User: The target is the conserved DNA-binding protein YbaB from Allokutzneria.

Target sequence: MGSHQERVEQMLRSFEERVQQISKARDKLRELRGSARSGDGAITVTVSPAGAVLDLRLSPDAMKRSHTALQQDILKTIRLATANAAQQMDTELEPILGEHLAEAKQAMNGTAE

Starting minibinder: SDAFITKLITPVYITLAKQYVRLVRADEAEAIAEAEESGSGSEEVIESIKSPAKKVILKIAKKVKKKLEDMGVDPKPAIKAILSA

Here is the predicted structure of the unmutated complex.
């Protein structure tokens, strides 16, 4: 490689390029939606990245179960949609952080404590 | 919402910055050791190694400071963490 000065200046340029990648990922993350369907397809849920339910669709076949079964199937579908959103967010962030993704996620949770 | 994405992305900027500060400091330490081993470790040579490393580290911290300020996040805790990495 070059001198120490040349190497650290290249590290700075590399850092700046990766900062740009984070900014683009932020834009994509804001638009992400998680979705899921129940096993029979009668229930469809769409969630925001934060897990807020944005859409809930029930076909007439969804009503062919008890109200308690329907409640549980909706809750399960919401959990699956939330997991789908989380997985997509990890997919967007992994190329930027690689092996350090777990460290960054730990820091986010740790600052809440 | 913007609050959730901000909480998610803030530690990503900080973690990346700390990673790069550690790389710069490792290169600095190696360069100093090489200069001292070869008998070229004058004060002037050592400073010529430390000065670029310090300048780059401050630029890394400043870049994150700007990004956090743009998101409405107080950058002071992050800057302290980055500079002490």
């Amino acid at each position: 490689m070059g001198s120490h000065q040349e190497r650290v200046e290249q590290m700075l340029r590399s850092f700046e390029e990766r900062v740009q990648q984070i900014s683009k990922a932020r834009d994509k993350l804001r638009e992400l939606r998680g979705s899921a369907r129940s096993g029979d397809g009668a229930i469809t849920v769409t969630v925001s990245p934060a897990g807020a339910v944005l859409d809930l669709r029930l076909s007439p076949d969804a009503m062919k179960r008890s109200h308690t079964a329907l409640q549980q199937d909706i809750l399960k579908t919401i959990r699956l949609a939330t997991a789908n959103a989380a997985q997509q967010m990890d997919t967007e962030l992994e190329p930027i952080l690689g092996e350090h993704l777990a460290e960054a996620k730990q820091a986010m949770n740790g600052t809440a404590e | 919402s913007d609050a959730f994405i901000t909480k998610l992305i803030t530690p990503v900027y900080i973690t990346l910055a700390k990673q790069y500060v550690r790389l710069v400091r490792a290169d600095e330490a190696e360069a100093i050791a090489e200069a001292e081993e070869s008998g070229s470790g004058s004060e002037e040579v050592i400073e010529s190694i430390k000065s670029p490393a310090k300048k780059v580290i401050l630029k890394i911290a400043k870049k994150v400071k700007k990004k956090l300020e743009d998101m409405g996040v107080d950058p002071k805790p992050a800057i302290k963490a980055i500079l002490s990495a």

Expert: All structures and binding effects here are computed predictions, not laboratory measurements.

User: Is changing binder Asp2 to Val and Lys67 to Arg likely to hurt the interaction?

Expert: No, the predicted interaction stays about the same. Val2, in the opening loop, gives up a salt bridge with target Arg30, while Arg67 in helix 2 rests on target Val19 as lysine did. The starting design remains the parent, the best design so far, on which each round builds.

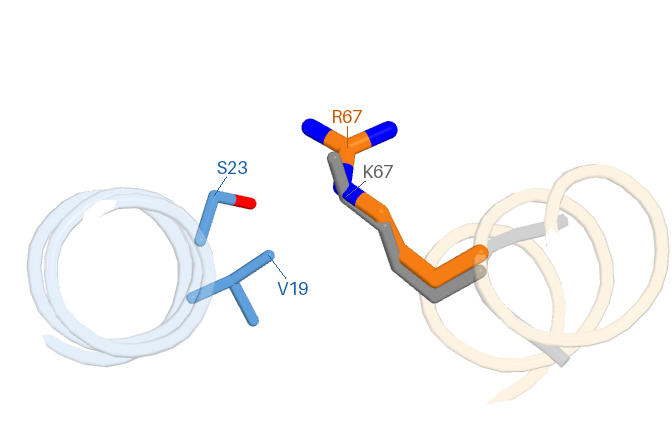
Lys67 to Arg near target Val19 and Ser23, with the old side chain gray, the new one orange and target residues blue. Only one of the repeated predictions is pictured each time, with dashes for its possible hydrogen bonds; the discussion ignores those that don't recur across predictions.

User: Classify the effect of Leu16 to Ala on affinity: enhancing, neutral or detrimental?

Expert: Enhancing, by prediction, so Ala16 enters the parent. In helix 1, leucine lay against target Phe15, Arg18 and Ile22, which alanine only grazes. Binder Tyr13 gains a hydrogen bond to target Arg26, though binder Thr15 and Tyr20 lose contacts. Leucine may have crowded this spot, but the contacts alone don't explain the gain.

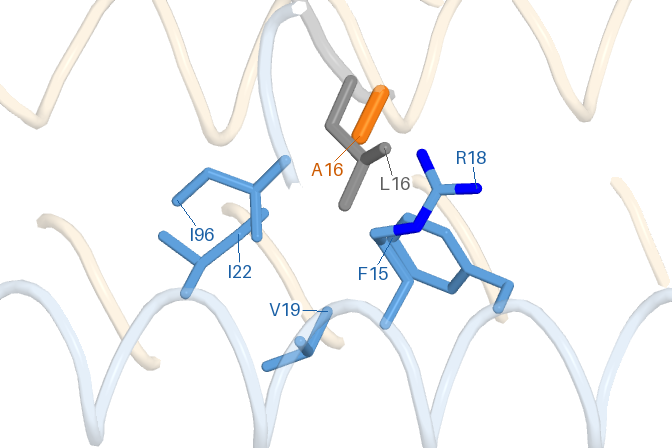
Leu16 to Ala beside target Phe15, Arg18 and Ile22.

User: I wonder how Asp2 to Glu with Leu23 to Met affects recognition of the target.

Expert: Predicted recognition looks essentially the same, and the parent stays. Glu2 preserves the negative charge and the salt bridge to target Arg30. Met23, hydrophobic like leucine, still meets target Met11 from helix 1.

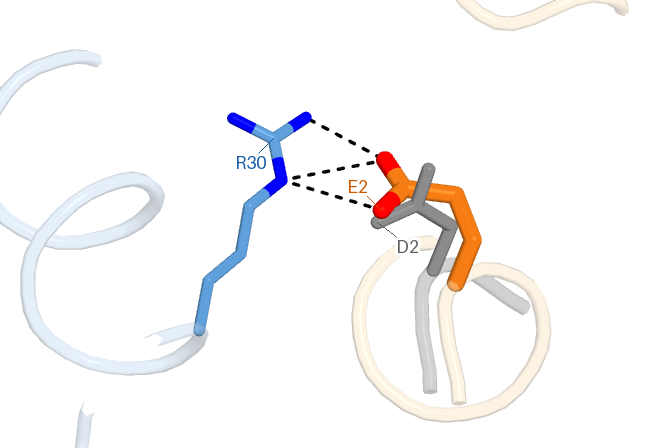
Asp2 to Glu near target Arg30.

User: Tell me if Pro52 to Asp compromises binding.

Expert: No, modelled binding is intact, though the change isn't kept. Aspartate takes over proline's contact from helix 2 to target Gln5, while binder Val56 slips off target Leu12.

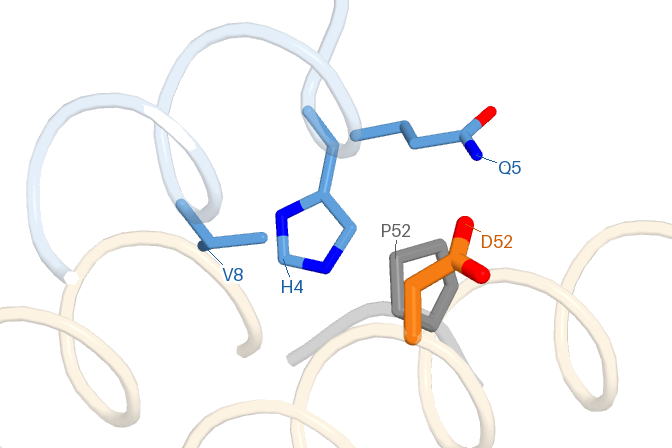
Pro52 to Asp beside target His4, Gln5 and Val8.

User: Does Pro52 to Ser leave binding unchanged?

Expert: Yes, about unchanged in the prediction, so proline stays. The small serine only brushes target His4, Gln5 and Val8, suggesting that close packing on Gln5 matters little.

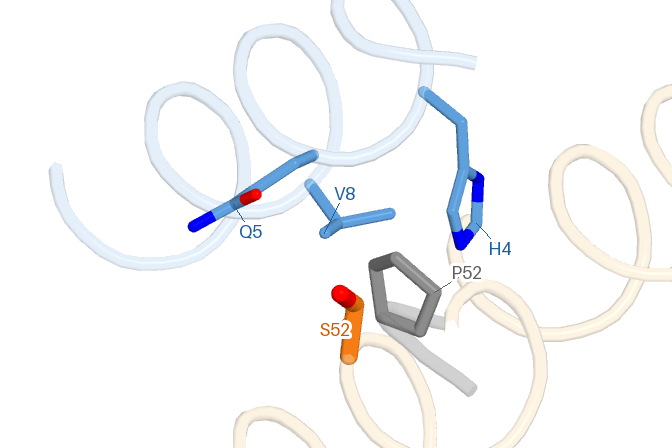
Pro52 to Ser with target His4, Gln5 and Val8.

User: Is Phe4 to Val likely to hurt the interaction?

Expert: No, it is expected to stay much the same, and Phe4 remains. The ring, early in helix 1, lies on target Pro49 and Ala50. Valine trades Pro49 for target Met108, perhaps an even hydrophobic exchange.

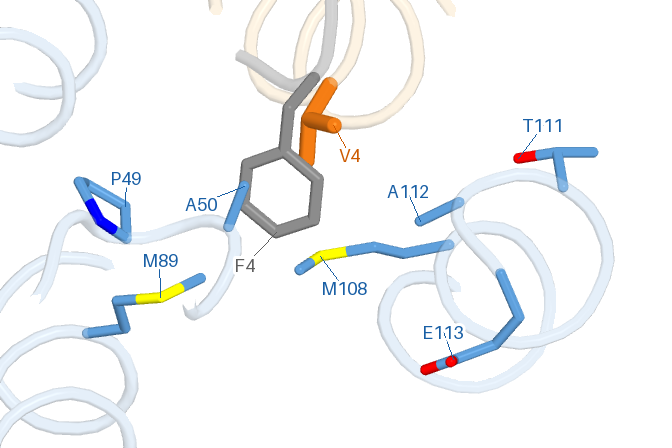
Phe4 to Val among target Pro49, Ala50, Met89 and Met108.

User: Is Tyr13 to Leu enhancing, neutral or detrimental for affinity?

Expert: Neutral, as computed, so the parent holds. From helix 1, tyrosine touches target Val19 and Ile22 and hydrogen-bonds to target Ser23 and Arg26. Leucine loses those bonds and most of the packing. Binder Met71 now meets target Arg26, which may compensate.

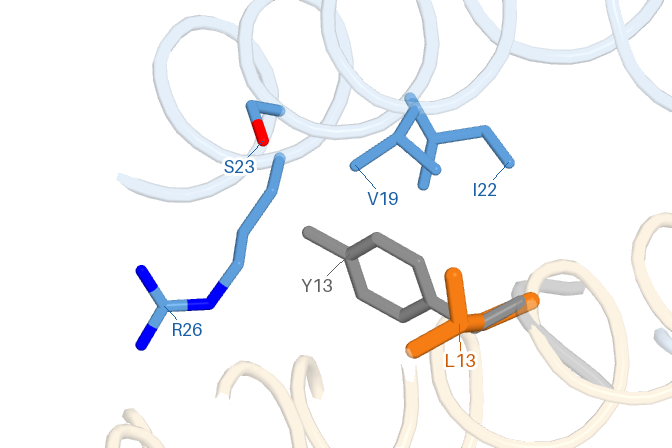
Tyr13 to Leu near target Val19, Ile22, Ser23 and Arg26.

User: Help me understand what Leu8 to Ala with Pro52 to Ile does to recognition.

Expert: Modelled recognition is essentially the same, and neither is kept. Ala8 in helix 1 still reaches target Met108 but no longer Leu93. Ile52 adds target His4 alongside Gln5, while binder Asp27 and Val56 lose some packing.

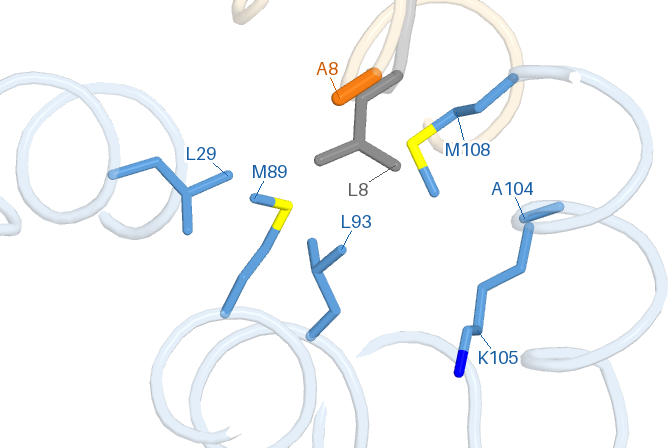
Leu8 to Ala among target Met89, Leu93 and Met108.

User: Tell me if Leu8 to Val with Thr15 to Val compromises binding.

Expert: It doesn't; predicted binding strengthens, and both join the parent. Binder Val8 keeps target Met108 and lets go of Leu93. Further along helix 1, Thr15 touched target His100, and Val15 also reaches target Glu103 and Ala104. Binder Gln19 and Tyr20 gain hydrogen bonds to target His100 and Ser14, respectively. Replacing threonine's hydroxyl with a methyl may improve packing, but neither change is tested alone.

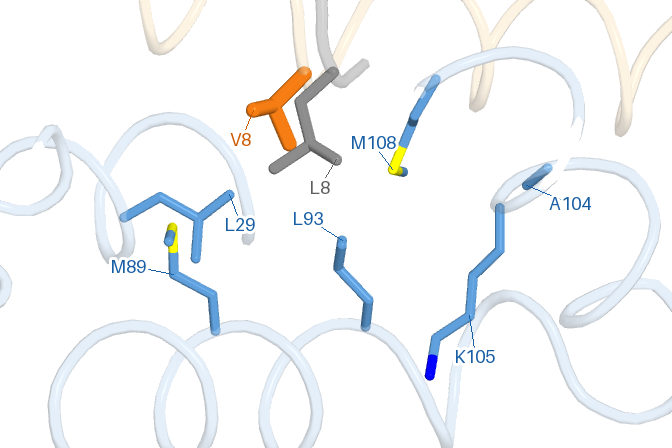
Leu8 to Val among target Met89, Leu93 and Met108.

User: Does Arg22 to Lys leave binding unchanged?

Expert: Yes, computed binding hardly moves, and arginine stays. Lysine keeps the positive charge on helix 1 but loses the salt bridge to target Glu103, so that bridge seems dispensable.

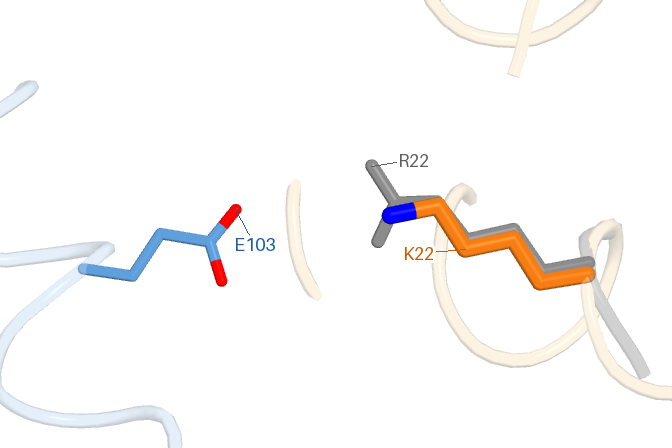
Arg22 to Lys near target Glu103.

User: Could Ile60 to Met hurt the interaction?

Expert: No, the prediction is about level, so Ile60 remains. From helix 2, isoleucine touches target Phe15, and the longer methionine adds target Met11 and Leu12. Here, extra contact brings no evident benefit.

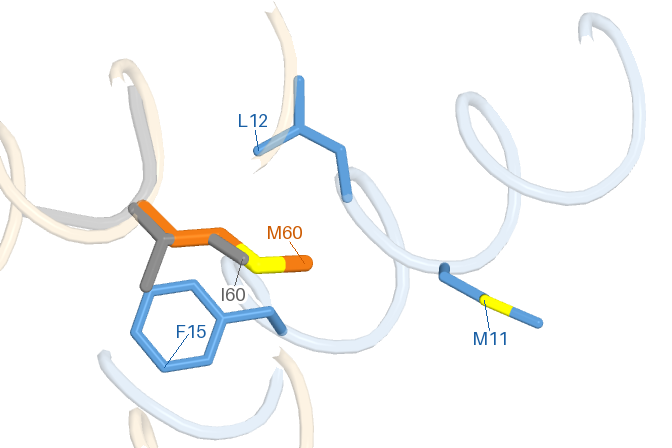
Ile60 to Met beside target Met11, Leu12 and Phe15.

User: Classify Asp2 to Tyr with Tyr20 to Lys: enhancing, neutral or detrimental?

Expert: Strongly detrimental, by prediction, and both are dropped. In the parent, Asp2 pairs with target Arg30, while Tyr20 in helix 1 lies against target Met11, Ser14 and Phe15 and hydrogen-bonds to Ser14. The variant can't be placed reliably on the target, so its contacts are unknown. Since position 2 tolerated valine and glutamate, the likelier cause is a charge replacing a ring in a largely hydrophobic patch, though that change isn't isolated.

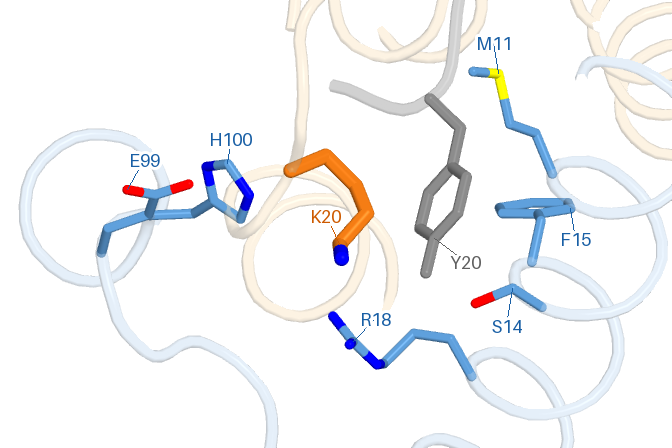
Tyr20 to Lys, laid onto the parent's pose, near target Met11, Ser14, Phe15 and Arg18.

User: I wonder how recognition responds to Ile5 to Val with Arg22 to Lys.

Expert: It looks essentially the same as modelled, so the parent stands. In helix 1, the shorter Val5 retains target Leu29 and Arg30 but misses Pro49. Lys22 again forfeits the bridge to target Glu103.

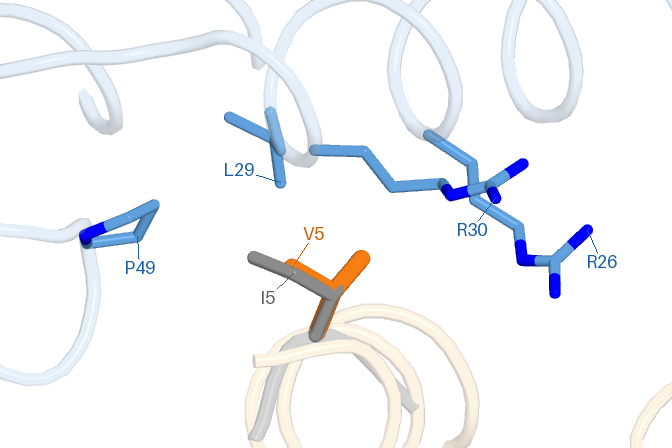
Ile5 to Val beside target Leu29, Arg30 and Pro49.

User: Tell me if Ala53 to Ser with Lys63 to Leu compromises binding.

Expert: No, predicted binding is intact but no better, so neither helix 2 change is kept. Serine's hydroxyl hydrogen-bonds to target His4, which alanine scarcely reached. Leu63 preserves lysine's packing against target Phe15 and Val19 and adds Glu16.

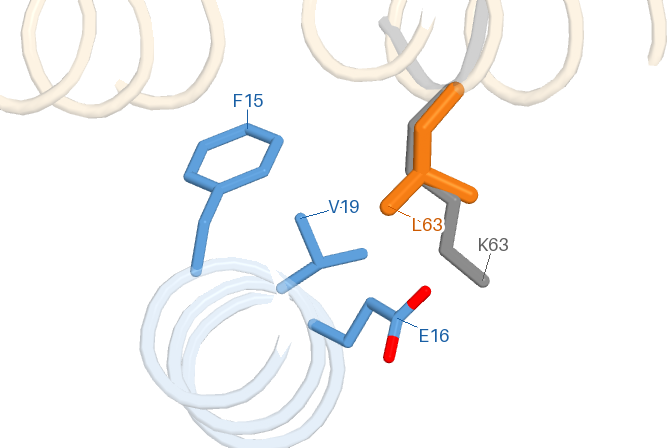
Lys63 to Leu near target Phe15, Glu16 and Val19.

User: Does Phe4 to Met leave binding unchanged?

Expert: No, computed binding goes down, so Phe4 stays. In this parent the ring spans target Pro49, Ala50 and Met89. Methionine holds only Ala50, and binder Ile5 also loses target Pro49. Valine was tolerated here, but it gained target Met108, and in that earlier parent the ring had no Met89 contact to lose. The cost may therefore come from packing that goes unreplaced.

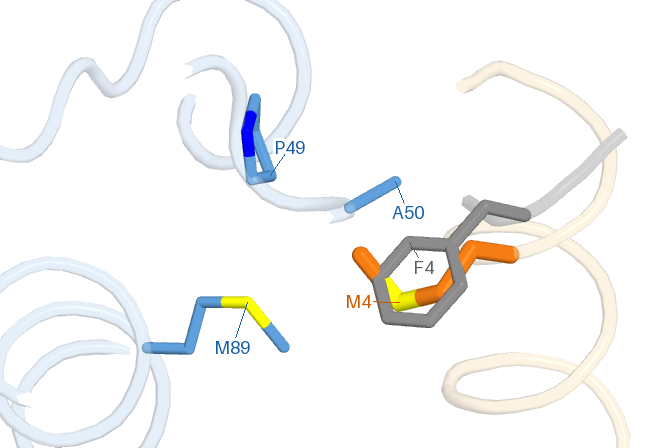
Phe4 to Met with target Pro49, Ala50 and Met89.

User: Is Asp27 to Thr likely to hurt the interaction?

Expert: No, it is predicted to stay about the same, and the parent is retained. Asp27 in helix 1 has a salt bridge to target Arg7, a hydrogen bond to target His4 and packing that includes target Val8 and Met11. Threonine keeps only Met11. Those polar bonds may add little because water competes for them.

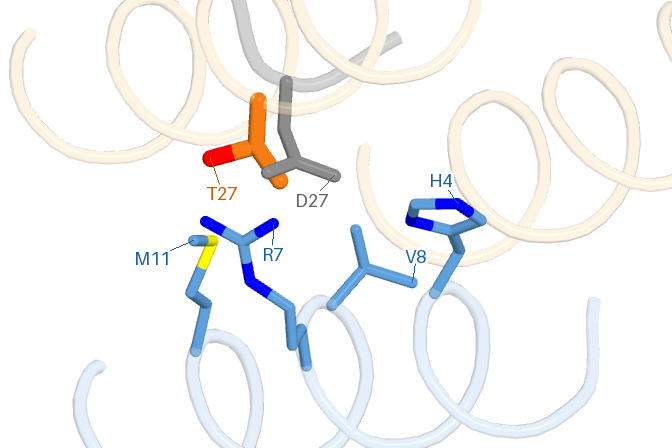
Asp27 to Thr near target His4, Arg7, Val8 and Met11.

User: How would you classify Lys7 to Arg with Pro11 to Ile: enhancing, neutral or detrimental?

Expert: Enhancing, as modelled, and both helix 1 changes enter the parent. Lysine only skimmed target Thr111, whereas arginine lies along target Met108 and Thr111 and hydrogen-bonds to the target backbone at Ala107 and Met108. Ile11 adds target Ala104 to proline's contacts with Ala107 and Met108. Removing proline may also steady the helix, but the credit can't be divided.

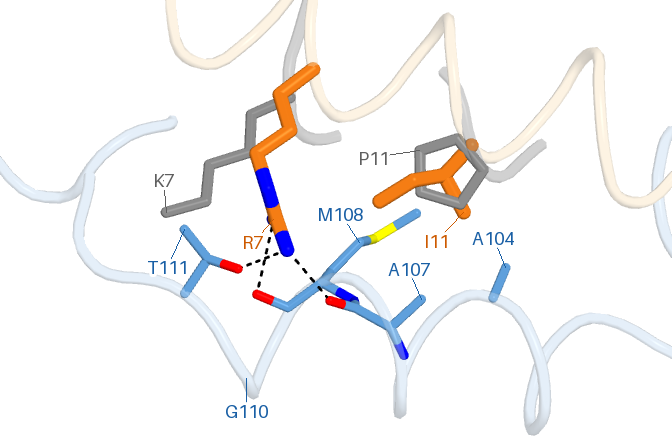
Pro11 to Ile and Lys7 to Arg beside target Ala104, Ala107, Met108 and Thr111.

User: What do Ala17 to Leu and Tyr20 to Phe together mean for recognition?

Expert: Predicted recognition suffers, so neither is kept. Ala17 in helix 1 sat against target Phe15, which the larger leucine hardly reaches. Phe20 keeps target Met11 and Phe15 and adds Leu12, but lacks the hydroxyl for tyrosine's hydrogen bonds to target Ser14 and Arg18. Binder Tyr13, Leu23 and Val24 lose packing too. The added bulk, the missing hydroxyl or both could be responsible.

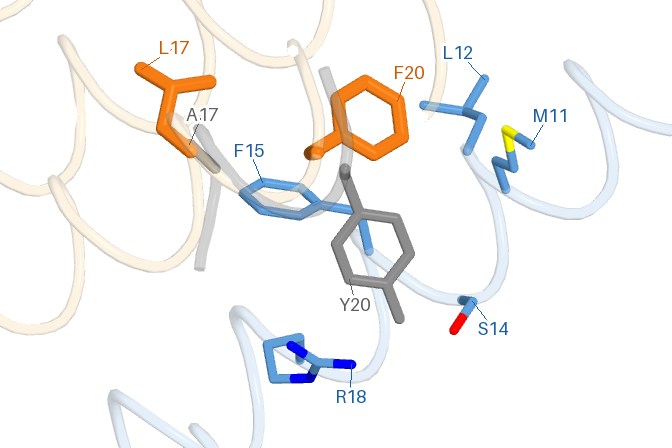
Tyr20 to Phe and Ala17 to Leu near target Met11, Ser14, Phe15 and Arg18.

User: Which design is best overall?

Expert: The one carrying Lys7 to Arg, Leu8 to Val, Pro11 to Ile, Thr15 to Val and Leu16 to Ala. Its predicted binding is far better than the starting design's, and its interface is modelled with confidence.

Final sequence: SDAFITRVITIVYIVAAKQYVRLVRADEAEAIAEAEESGSGSEEVIESIKSPAKKVILKIAKKVKKKLEDMGVDPKPAIKAILSA

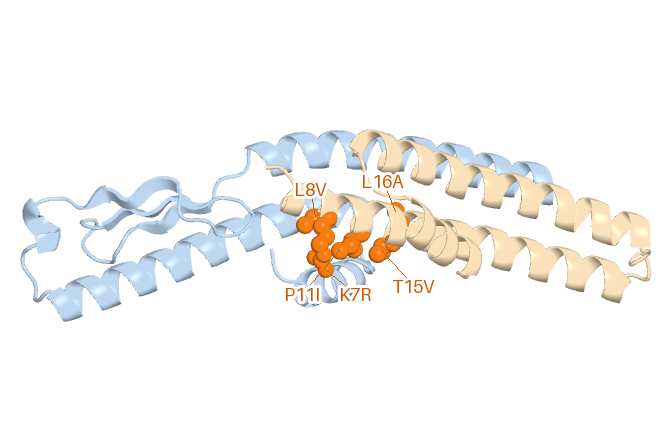
The whole final complex, with the target pale blue, the binder pale orange and side chains that differ from the start as orange spheres.

User: What does this target want from a binder?

Expert: The predictions favor a mostly hydrophobic face on binder helix 1, where every retained change lies. Binder Val8, Ile11 and Val15 supply branched side chains around target Met89, Leu97, Ala104 and Met108, while binder Arg7 bonds to the nearby target backbone, though these changes arrive in pairs. Position 16 does better with small alanine than with leucine. Binder Phe4 covers target Pro49, Ala50 and Met89, and binder Tyr20 offers a ring to target Met11 and Phe15 and a hydroxyl to target Ser14 and Arg18.

They argue against methionine at binder position 4 and, on the evidence of paired changes only, against replacing Tyr20 or enlarging Ala17. Helix 2 adds packing around target Leu12, Phe15 and Val19, but the changes tried there make little predicted difference, and the salt bridges from binder positions 2, 22 and 27 each appear dispensable.